The target is an ArsR family transcriptional regulator from the PVC group, possibly a single domain of the full protein.

Target sequence: MAPNALLQSNRLFKAFADPTRLRILNLLRARQLCVCELIAVLKLPQSTVSRHLAYLKRAGLVDSWEEGARANYRLAKPGGKLHQALLGCVGTCLGDEVGQFKVDRQALLEKAIRC

Starting nanobody, numbered sequentially rather than by an antibody scheme: QVQLVESGGGSVQAGGSLRLSCAASGVTSSNIIMGWFRQAPGKQREFVAAIDVSNGDLYYADSVKGRFTITRDNAKNTMYLQMDSLKPEDTAVYYCNAIVIYPGYYSAEYWGQGTQVTVSS

The predicted pose of the binder on its target:
């Protein structure tokens, strides 16, 4: 029985299988971001963004830390081959196929504030 | 280690053109986002244009779209900004910027020294 290996793989695929989480992962590919930056770019309610970030953290895809009242996030170091390959695919496989990723990057580049 | 060197700035009359260059050295990753920002006296630094080298995506601020063109020479690791139909409001110090993404999914941000562009009416 290898339910732990399949279960862990299933958790990784499920964590990537959401449009909002894919947008978050793509934005974090270039640098760490605070929740305020993510909310501003994604244009989603704070509760929605926070829920997805918690999901990504439980799945081992992001790390977080607090600086005063700001919550910061970055991509976690890949823990295995599947994790590495899926993150790579967000950047290379989806880049020119997903128009929303370009919109998100444009919005982040235009922000004056860096948390 | 990574260094960005801008060139091509100068003075031109409104309606004129200039071409900025940014030579990057010490870059060991093809996973890089390069771009231009500018800062006019008394204003905050603002985004101008960028290229994601990994997938070829191009980004432009609305204020320059249609007038400026960003390109890259992969062989020379040099980025260019062709600035046409220049206006006095384009007067600023222009900075080259690069975000290098390394295999461990950590990144570092680098800035050039800046080059002055002056557009007179």
């Amino acid at each position: 029985m290898a339910p732990n290996a399949l279960l862990q793989s299933n958790r990784l695929f499920k964590a990537f299988a959401d449009p909002t989480r894919l947008r978050i992962l793509n934005l974090l590919r270039a640098r760490q971001l605070c929740v305020c930056e993510l909310i501003a770019v994604l244009k989603l309610p704070q509760s929605t963004v926070s829920r997805h970030l918690a999901y990504l953290k439980r799945a081992g895809l992001v790390d977080s830390w607090e600086e005063g009242a700001r919550a910061n996030y970055r991509l976690a170091k890949p823990g295995g081959k599947l994790h590495q390959a899926l993150l790579g695919c967000v950047g290379t496989c989806l880049g020119d196929e997903v128009g929303q990723f370009k919109v998100d990057r444009q919005a982040l580049l235009e922000k004056a504030i860096r948390c | 280690q990574v260094q960005l060197v801008e060139s091509g700035g100068g003075s031109v009359q409104a309606g004129g053109s200039l071409r900025l260059s940014c030579a990057a050295s010490g870059v060991t990753s093809s996973n890089i986002i390069m771009g231009w920002f500018r800062q006019a006296p008394g204003k905050q630094r603002e985004f101008v244009a960028a290229i994601d080298v990994s997938n070829g995506d191009l980004y432009y601020a609305d204020s320059v779209k249609g007038r400026f063109t960003i390109t890259r020479d992969n062989a020379k690791n040099t980025m260019y900004l062709q600035m046409d139909s220049l206006k006095p409001e384009d007067t600023a110090v222009y900075y080259c910027n690069a975000i290098v993404i390394y295999p461990g999914y950590y990144s570092a941000e680098y800035w050039g020294q800046g080059t002055q562009v002056t557009v007179s009416s």

Every structure and effect described here comes from a computer prediction of the interface, and none is measured.

## Step 1: positions 59 and 99

The first step combines p.Tyr59Trp in CDR2 with p.Ile99Val in CDR3. The binder's Tyr59 lies against a helical stretch of the target formed by Lys102, Arg105, Gln106 and Leu109, while Ile99 rests on the target's Ala30.

The variant ranks lower than the starting design, which remains the incumbent. Trp59 keeps the tyrosine's contacts and adds a hydrogen bond to the backbone of Lys102, and Val99 still reaches Ala30. The contacts do not explain the drop, and either swap could be responsible.

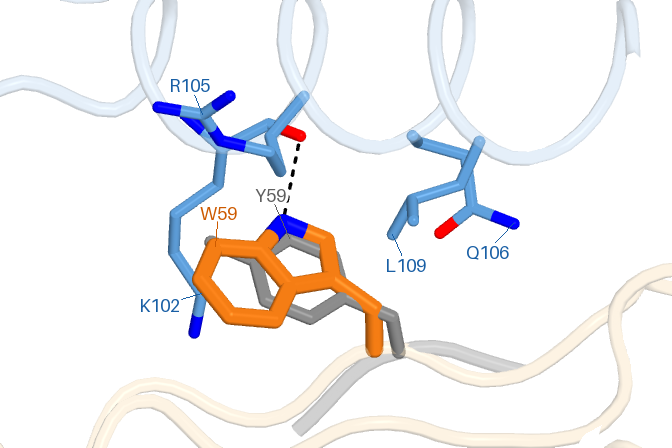
The p.Tyr59Trp swap beside the target's Lys102, Arg105, Gln106 and Leu109, with the old side chain in gray, the new one in orange and target residues in blue. Only one of the repeated predictions is pictured each time, with dashes for its possible hydrogen bonds; the text counts only contacts that most of the models share.

## Step 2: position 99

Here p.Ile99Thr is tried alone, putting a smaller, polar side chain where isoleucine meets the target's Ala30.

It ranks lower and is dropped. Thr99 only grazes Ala30. An alanine methyl offers a small nonpolar surface, which isoleucine's longer hydrocarbon probably covers better.

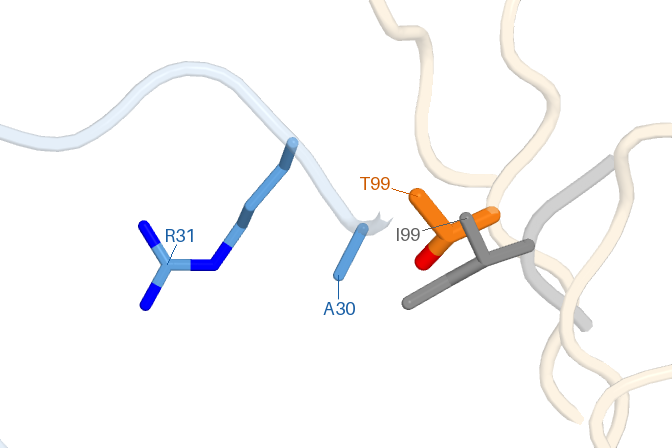
The p.Ile99Thr swap near the target's Ala30 and Arg31.

## Step 3: position 107

The swap p.Ser107Val removes a CDR3 hydroxyl. In the incumbent, this serine hydrogen-bonds to the backbone of the target's Ala30.

The design ranks far lower, so serine stays. Val107 presses against Ala30 and Arg31 without the hydrogen bond. Although the binder's Asp52 gains a salt bridge with the target's Arg105, the binder's Asn31, Leu58 and Tyr105 lose hydrogen bonds to the target's Arg29, Lys102 and Gly88, respectively. Such scattered losses suggest that a branched side chain here disturbs how the whole nanobody sits.

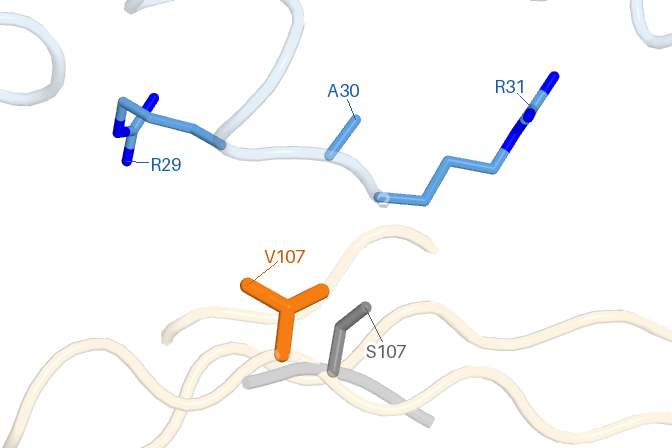
The p.Ser107Val swap next to the target's Arg29, Ala30 and Arg31.

## Step 4: position 103

With p.Pro103Arg, a long, charged residue replaces a CDR3 proline that has no consistent contact with the target.

This variant ranks higher and becomes the incumbent. Arg103 hydrogen-bonds through its backbone to the target's Gln84. The binder's Ser107 now also packs against Ala30, and its Tyr105 picks up the target's Lys77 while giving up Leu87 and the bond to Gly88. The bond from the binder's Leu58 to Lys102 also goes. Removing the proline ring may let the loop settle more favorably, though the contacts do not show what the arginine side chain adds.

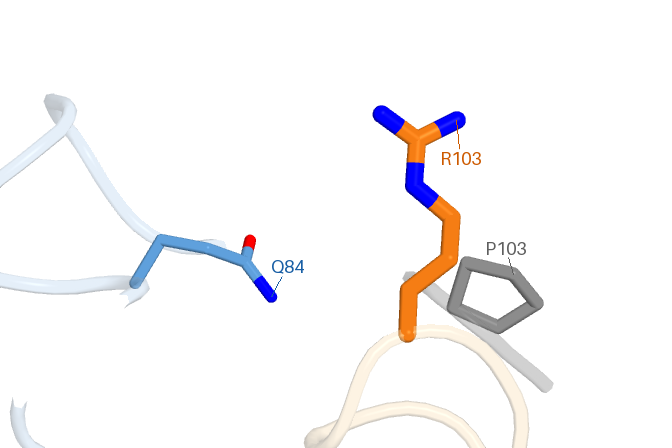
The p.Pro103Arg swap with the target's Gln84.

## Step 5: position 59

Next, p.Tyr59Arg replaces the aromatic ring that lies across the target's Lys102, Arg105, Gln106 and Leu109.

The result ranks far lower and is discarded. The prediction finds no reliable arrangement of the complex, so there are no new contacts to read. A plausible cause is repulsion, since the swap puts positive charge beside the target's Lys102 and Arg105.

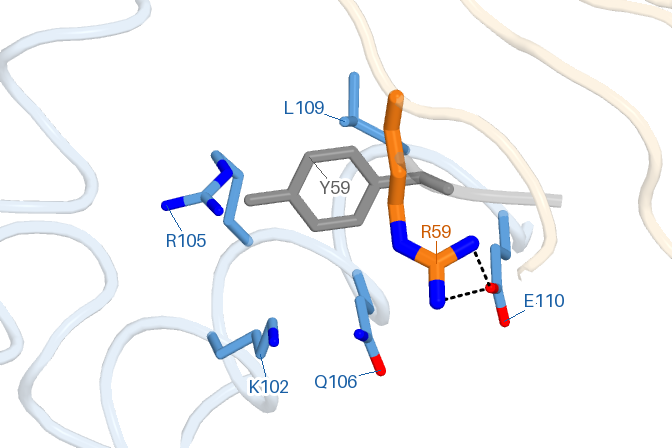
The p.Tyr59Arg swap with the target's Lys102, Arg105, Gln106, Leu109 and Glu110.

## Step 6: positions 103 and 107

Two conservative CDR3 swaps come together, p.Arg103Lys and p.Ser107Thr. Arg103 has its backbone bond to the target's Gln84, and Ser107 both touches Ala30 and bonds to its backbone.

The pair ranks lower, leaving the incumbent in place. Lys103 hardly reaches Gln84. Thr107 contacts Ala30 and Arg31 but makes no hydrogen bond, despite its hydroxyl. The binder's Ile101 also leaves Ala30, while Asp52 gains a salt bridge with the target's Arg105. Threonine behaves much as valine does, hinting that branching is unwelcome at 107, but the lysine may share the cost.

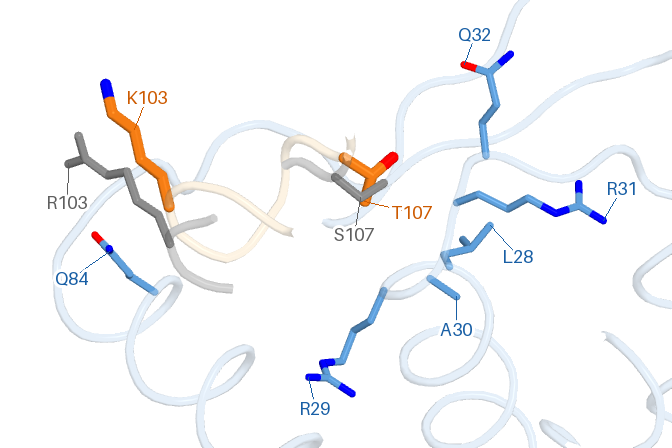
The p.Ser107Thr and p.Arg103Lys swaps with the target's Leu28 through Gln32 and Gln84.

## Step 7: positions 31 and 52

This step pairs p.Asn31Asp in CDR1 with p.Asp52Glu in CDR2. Asn31 hydrogen-bonds to the target's Arg29, whereas Asp52 has no lasting partner.

Together they rank higher, and both pass into the new incumbent. Asp31 forms a salt bridge with Arg29, and Glu52 bridges to both Arg29 and the target's Arg105. An unfavorable approach between the binder's Asp62 and the target's Glu110 disappears, as does the contact of the binder's Ile101 with Ala30. The gain probably comes from matching acids to these helical arginines, with glutamate's extra methylene supplying reach. Neither swap can be credited alone.

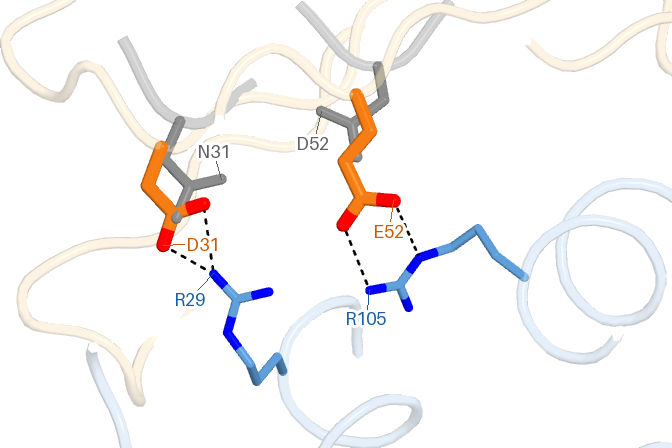
The p.Asp52Glu and p.Asn31Asp swaps facing the target's Arg29 and Arg105.

## Step 8: position 105

The swap p.Tyr105Arg changes the CDR3 tyrosine that covers the target's Leu75, in a strand, and Lys77 and Pro78, in the following loop.

Arginine ranks lower and is not kept. It touches only Lys77. The binder's Ile101 returns to Ala30, but its Asp62 again sits close to the target's Glu110. A flexible, charged chain is likely a poor substitute for a broad ring over leucine and proline.

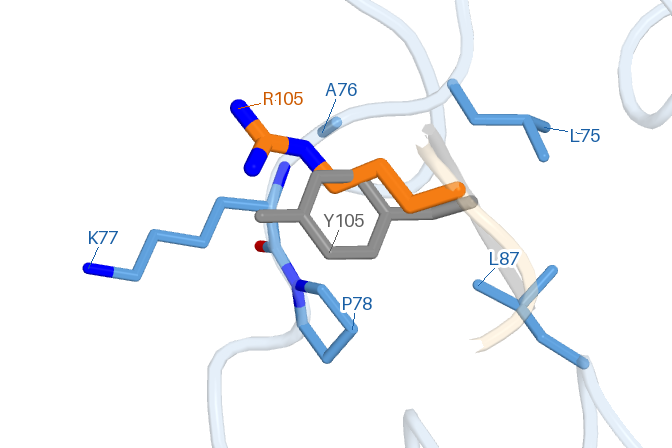
The p.Tyr105Arg swap with the target's Leu75 through Pro78 and Leu87.

## Step 9: positions 52 and 104

Here p.Glu52Asp shortens the acid that links the target's Arg29 and Arg105. Alongside it, p.Gly104Asp adds a side chain to a CDR3 glycine that only brushes the target's Arg29, Leu75 and Leu87.

The variant ranks about level with the incumbent, and neither swap is adopted. Asp52 holds Arg105 but loses Arg29. Asp104 takes up a salt bridge with Arg29, hydrogen-bonds to Gln84, and lies against Leu87 and Gly88. A gain at one position may offset a loss at the other, which would mean Arg29 can be served from either loop.

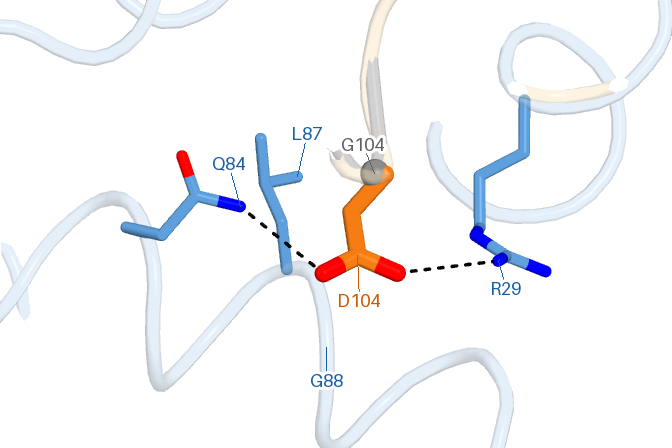
The p.Gly104Asp swap among the target's Arg29, Gln84, Leu87 and Gly88.

## Step 10: positions 54 and 59

CDR2 receives p.Ser54Arg and p.Tyr59Arg. Ser54 is in faint contact with the target's Thr92, and Tyr59 still spans Lys102, Arg105, Gln106 and Leu109.

This combination ranks far lower, and the incumbent stands. Arg54 packs against Thr92, and the binder's Asn55 gains a hydrogen bond to the target's Asp96. Arg59 touches Lys102 and Leu109 and bonds to the Lys102 backbone, but brings its charge close to the target's Arg105. The binder's Ile33 loses Arg105, and Glu52 loses Arg29. This supports the repulsion inferred in step 5, although Arg54 may contribute.

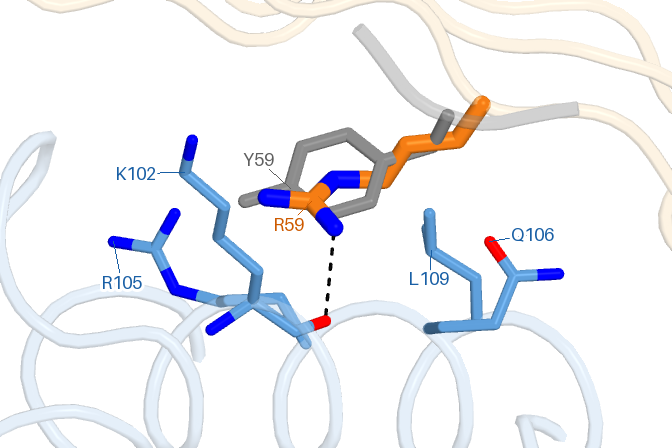
The p.Tyr59Arg swap against the target's Lys102, Arg105, Gln106 and Leu109.

## Step 11: positions 54 and 59

The same positions now take p.Ser54Leu and p.Tyr59Met, replacing the serine near the target's Thr92 and the tyrosine on the helix from Lys102 to Leu109.

The design ranks higher and takes over as the incumbent with both swaps. Leu54 only skims the target's Arg29, Gly91 and Thr92. Met59 keeps all of the tyrosine's partners, and the binder's framework Phe47 gains contact with Gln106. Neutral, flexible methionine may fit the helix more easily than a rigid ring, but its effect cannot be separated from the leucine's.

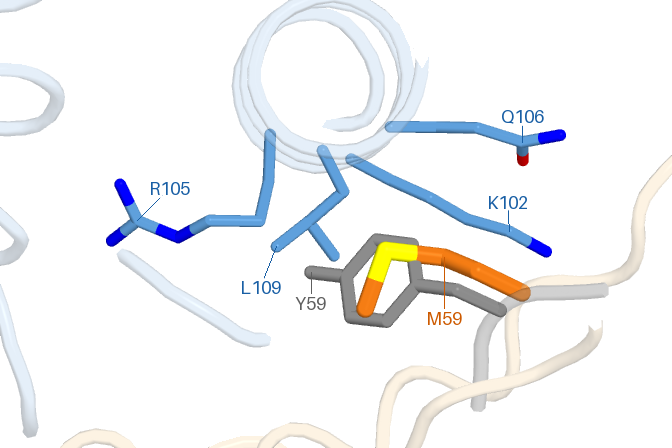
The p.Tyr59Met swap along the target's Lys102, Arg105, Gln106 and Leu109.

## Step 12: positions 52 and 99

In this step, p.Glu52His replaces the acid paired with the target's Arg29 and Arg105, and p.Ile99Phe enlarges the side chain on Ala30.

The variant ranks far lower and is set aside. No dependable placement of the binder emerges. Histidine cannot supply glutamate's negative charge, and phenylalanine may crowd Ala30, but both explanations remain conjecture.

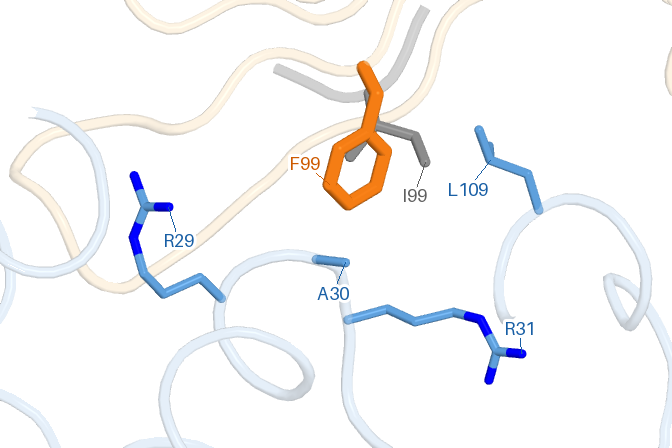
The p.Ile99Phe swap with the target's Arg29, Ala30, Arg31 and Leu109.

## Step 13: positions 103 and 105

CDR3 takes p.Arg103Ile and p.Tyr105Glu. The arginine's backbone bonds to the target's Gln84, and the tyrosine covers Leu75, Lys77 and Pro78.

These swaps rank lower, so neither goes forward. Ile103 touches Gln84 without the hydrogen bond, Glu105 finds no stable partner, and the binder's Ser107 loses its hold on Ala30. New contacts appear from the binder's Leu54, Ile101 and Tyr106 to the target's Gly91, Ala30 and Arg74, respectively. The loop seems to shift, perhaps because the ring no longer anchors it, though either swap could do this.

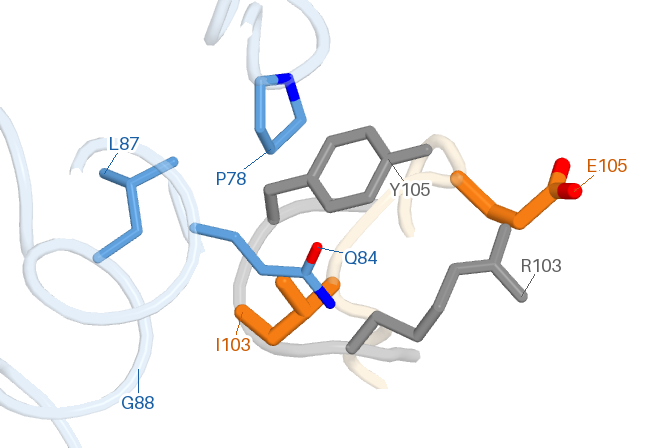
The p.Tyr105Glu and p.Arg103Ile swaps with the target's Pro78, Gln84, Leu87 and Gly88, showing the old binder laid onto the new pose.

## Step 14: position 107

On its own, p.Ser107Ile puts a larger hydrocarbon where serine nestles against the target's Ala30 and bonds to its backbone.

Isoleucine ranks far lower, and the incumbent keeps its serine. Ile107 touches Arg29, Ala30 and Arg31, but the hydrogen bond is gone, and the binder's Phe47 loses the target's Gln106. As with valine, wider contact apparently cannot replace a small hydroxyl-bearing residue fitted against the backbone.

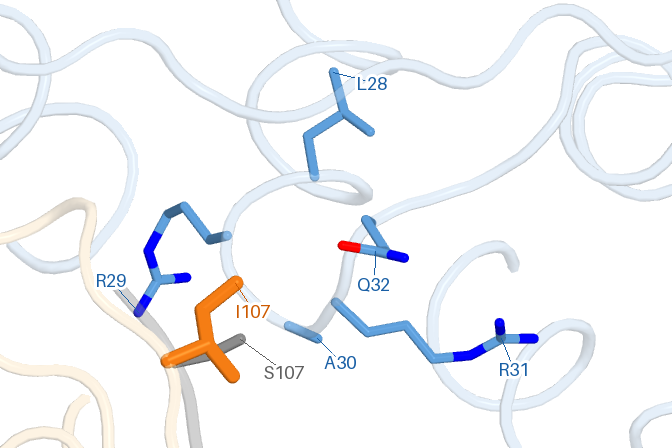
The p.Ser107Ile swap beside the target's Leu28 through Gln32.

## Step 15: positions 31 and 50

The swap p.Asp31Leu removes the CDR1 acid paired with the target's Arg29, while p.Ala50Gly trims a CDR2 residue that just reaches Leu109.

The outcome is a lower rank, and both are dropped. Neither new residue keeps a steady contact. The binder's Glu52 also loses Arg29, Met59 loses Lys102, and Phe47 loses Gln106. In exchange, Glu52 packs against the target's Arg105 and Ser107 bonds to the Arg29 backbone. Leaving Arg29 without its acidic partners is the likeliest cost, though the glycine may matter too.

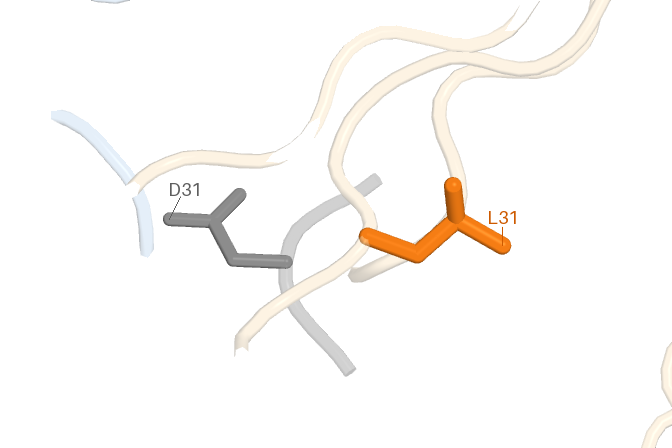
The p.Asp31Leu swap, with the old binder laid onto the new pose and no target residue close enough to draw.

## Step 16: positions 105 and 107

Here p.Tyr105Phe takes the hydroxyl off the ring over the target's Leu75, Lys77 and Pro78, and p.Ser107Ile again replaces the serine bonded to Ala30.

The pair ranks far lower, with no change of incumbent. The modelled complex is too uncertain to yield contacts. Since Ile107 alone already causes a large drop, this says little about phenylalanine at 105.

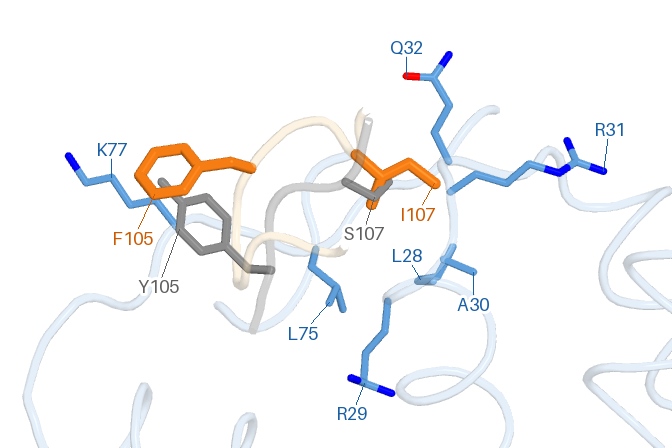
The p.Tyr105Phe and p.Ser107Ile swaps with the target's Leu28 through Gln32, Leu75 and Lys77, showing the variant laid onto the earlier design's pose.

## Step 17: position 105

With p.Tyr105Thr, a short, branched residue replaces the ring on the target's Leu75, Lys77 and Pro78.

Threonine ranks lower and is not retained. It touches Pro78 and Leu87 but leaves Leu75 and Lys77, and the binder's Arg103 loses its bond to Gln84. It is probably too small to span the patch and steady the loop.

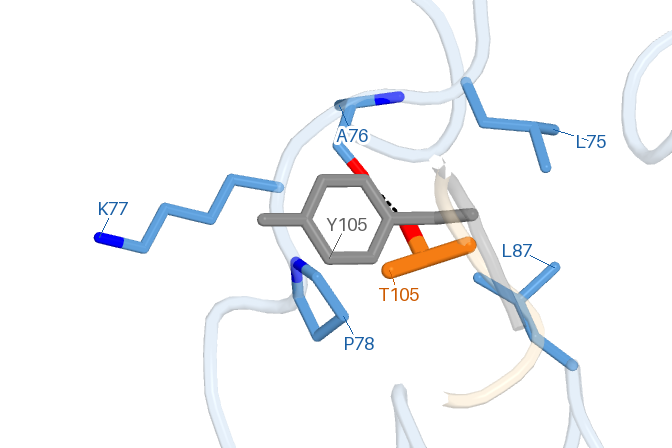
The p.Tyr105Thr swap with the target's Leu75 through Pro78 and Leu87.

## The resulting design

The best design is the incumbent from step 11, carrying p.Asn31Asp, p.Asp52Glu, p.Ser54Leu, p.Tyr59Met and p.Pro103Arg. It ranks far higher than the start, and its interface is predicted with confidence.

Final sequence: QVQLVESGGGSVQAGGSLRLSCAASGVTSSDIIMGWFRQAPGKQREFVAAIEVLNGDLMYADSVKGRFTITRDNAKNTMYLQMDSLKPEDTAVYYCNAIVIYRGYYSAEYWGQGTQVTVSS

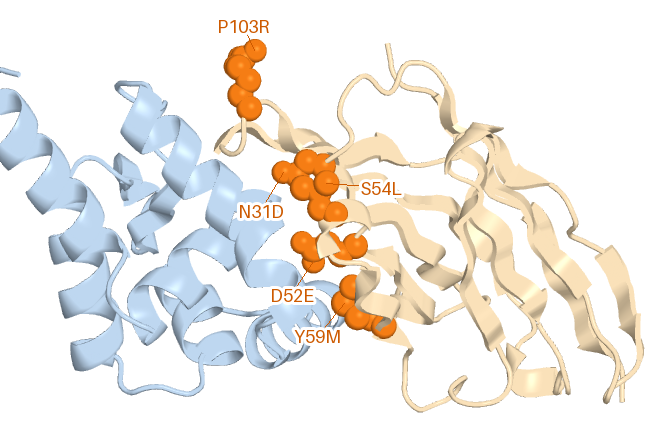
The whole final complex, with the target in pale blue, the binder in pale orange and the side chains that differ from the start as orange spheres.

## What this target wants

The predictions favor acids facing the target's Arg29 and Arg105, supplied here by the binder's Asp31 and Glu52. An aspartate at binder position 104 can also reach Arg29, though it brings no net gain when paired with the shorter acid at 52.

Along the target helix from Lys102 to Glu110, they favor neutral packing. The binder's Met59, introduced together with Leu54, lies here beside framework Phe37 and Phe47 and backbone hydrogen bonds from Leu58 and Tyr60. The last four of these residues are never varied, so their importance is untested.

In CDR3, the predictions favor isoleucine at 99 and a small, unbranched serine at 107, both against the target's Ala30. They also favor arginine over proline at 103, near Gln84, and tyrosine at 105 across Leu75, Lys77 and Pro78.

The clearest things to avoid are positive charge at binder position 59 and valine or isoleucine at 107. Threonine at 99, charged or short replacements for Tyr105, and designs that strip the acids from around the target's Arg29 are also disfavored.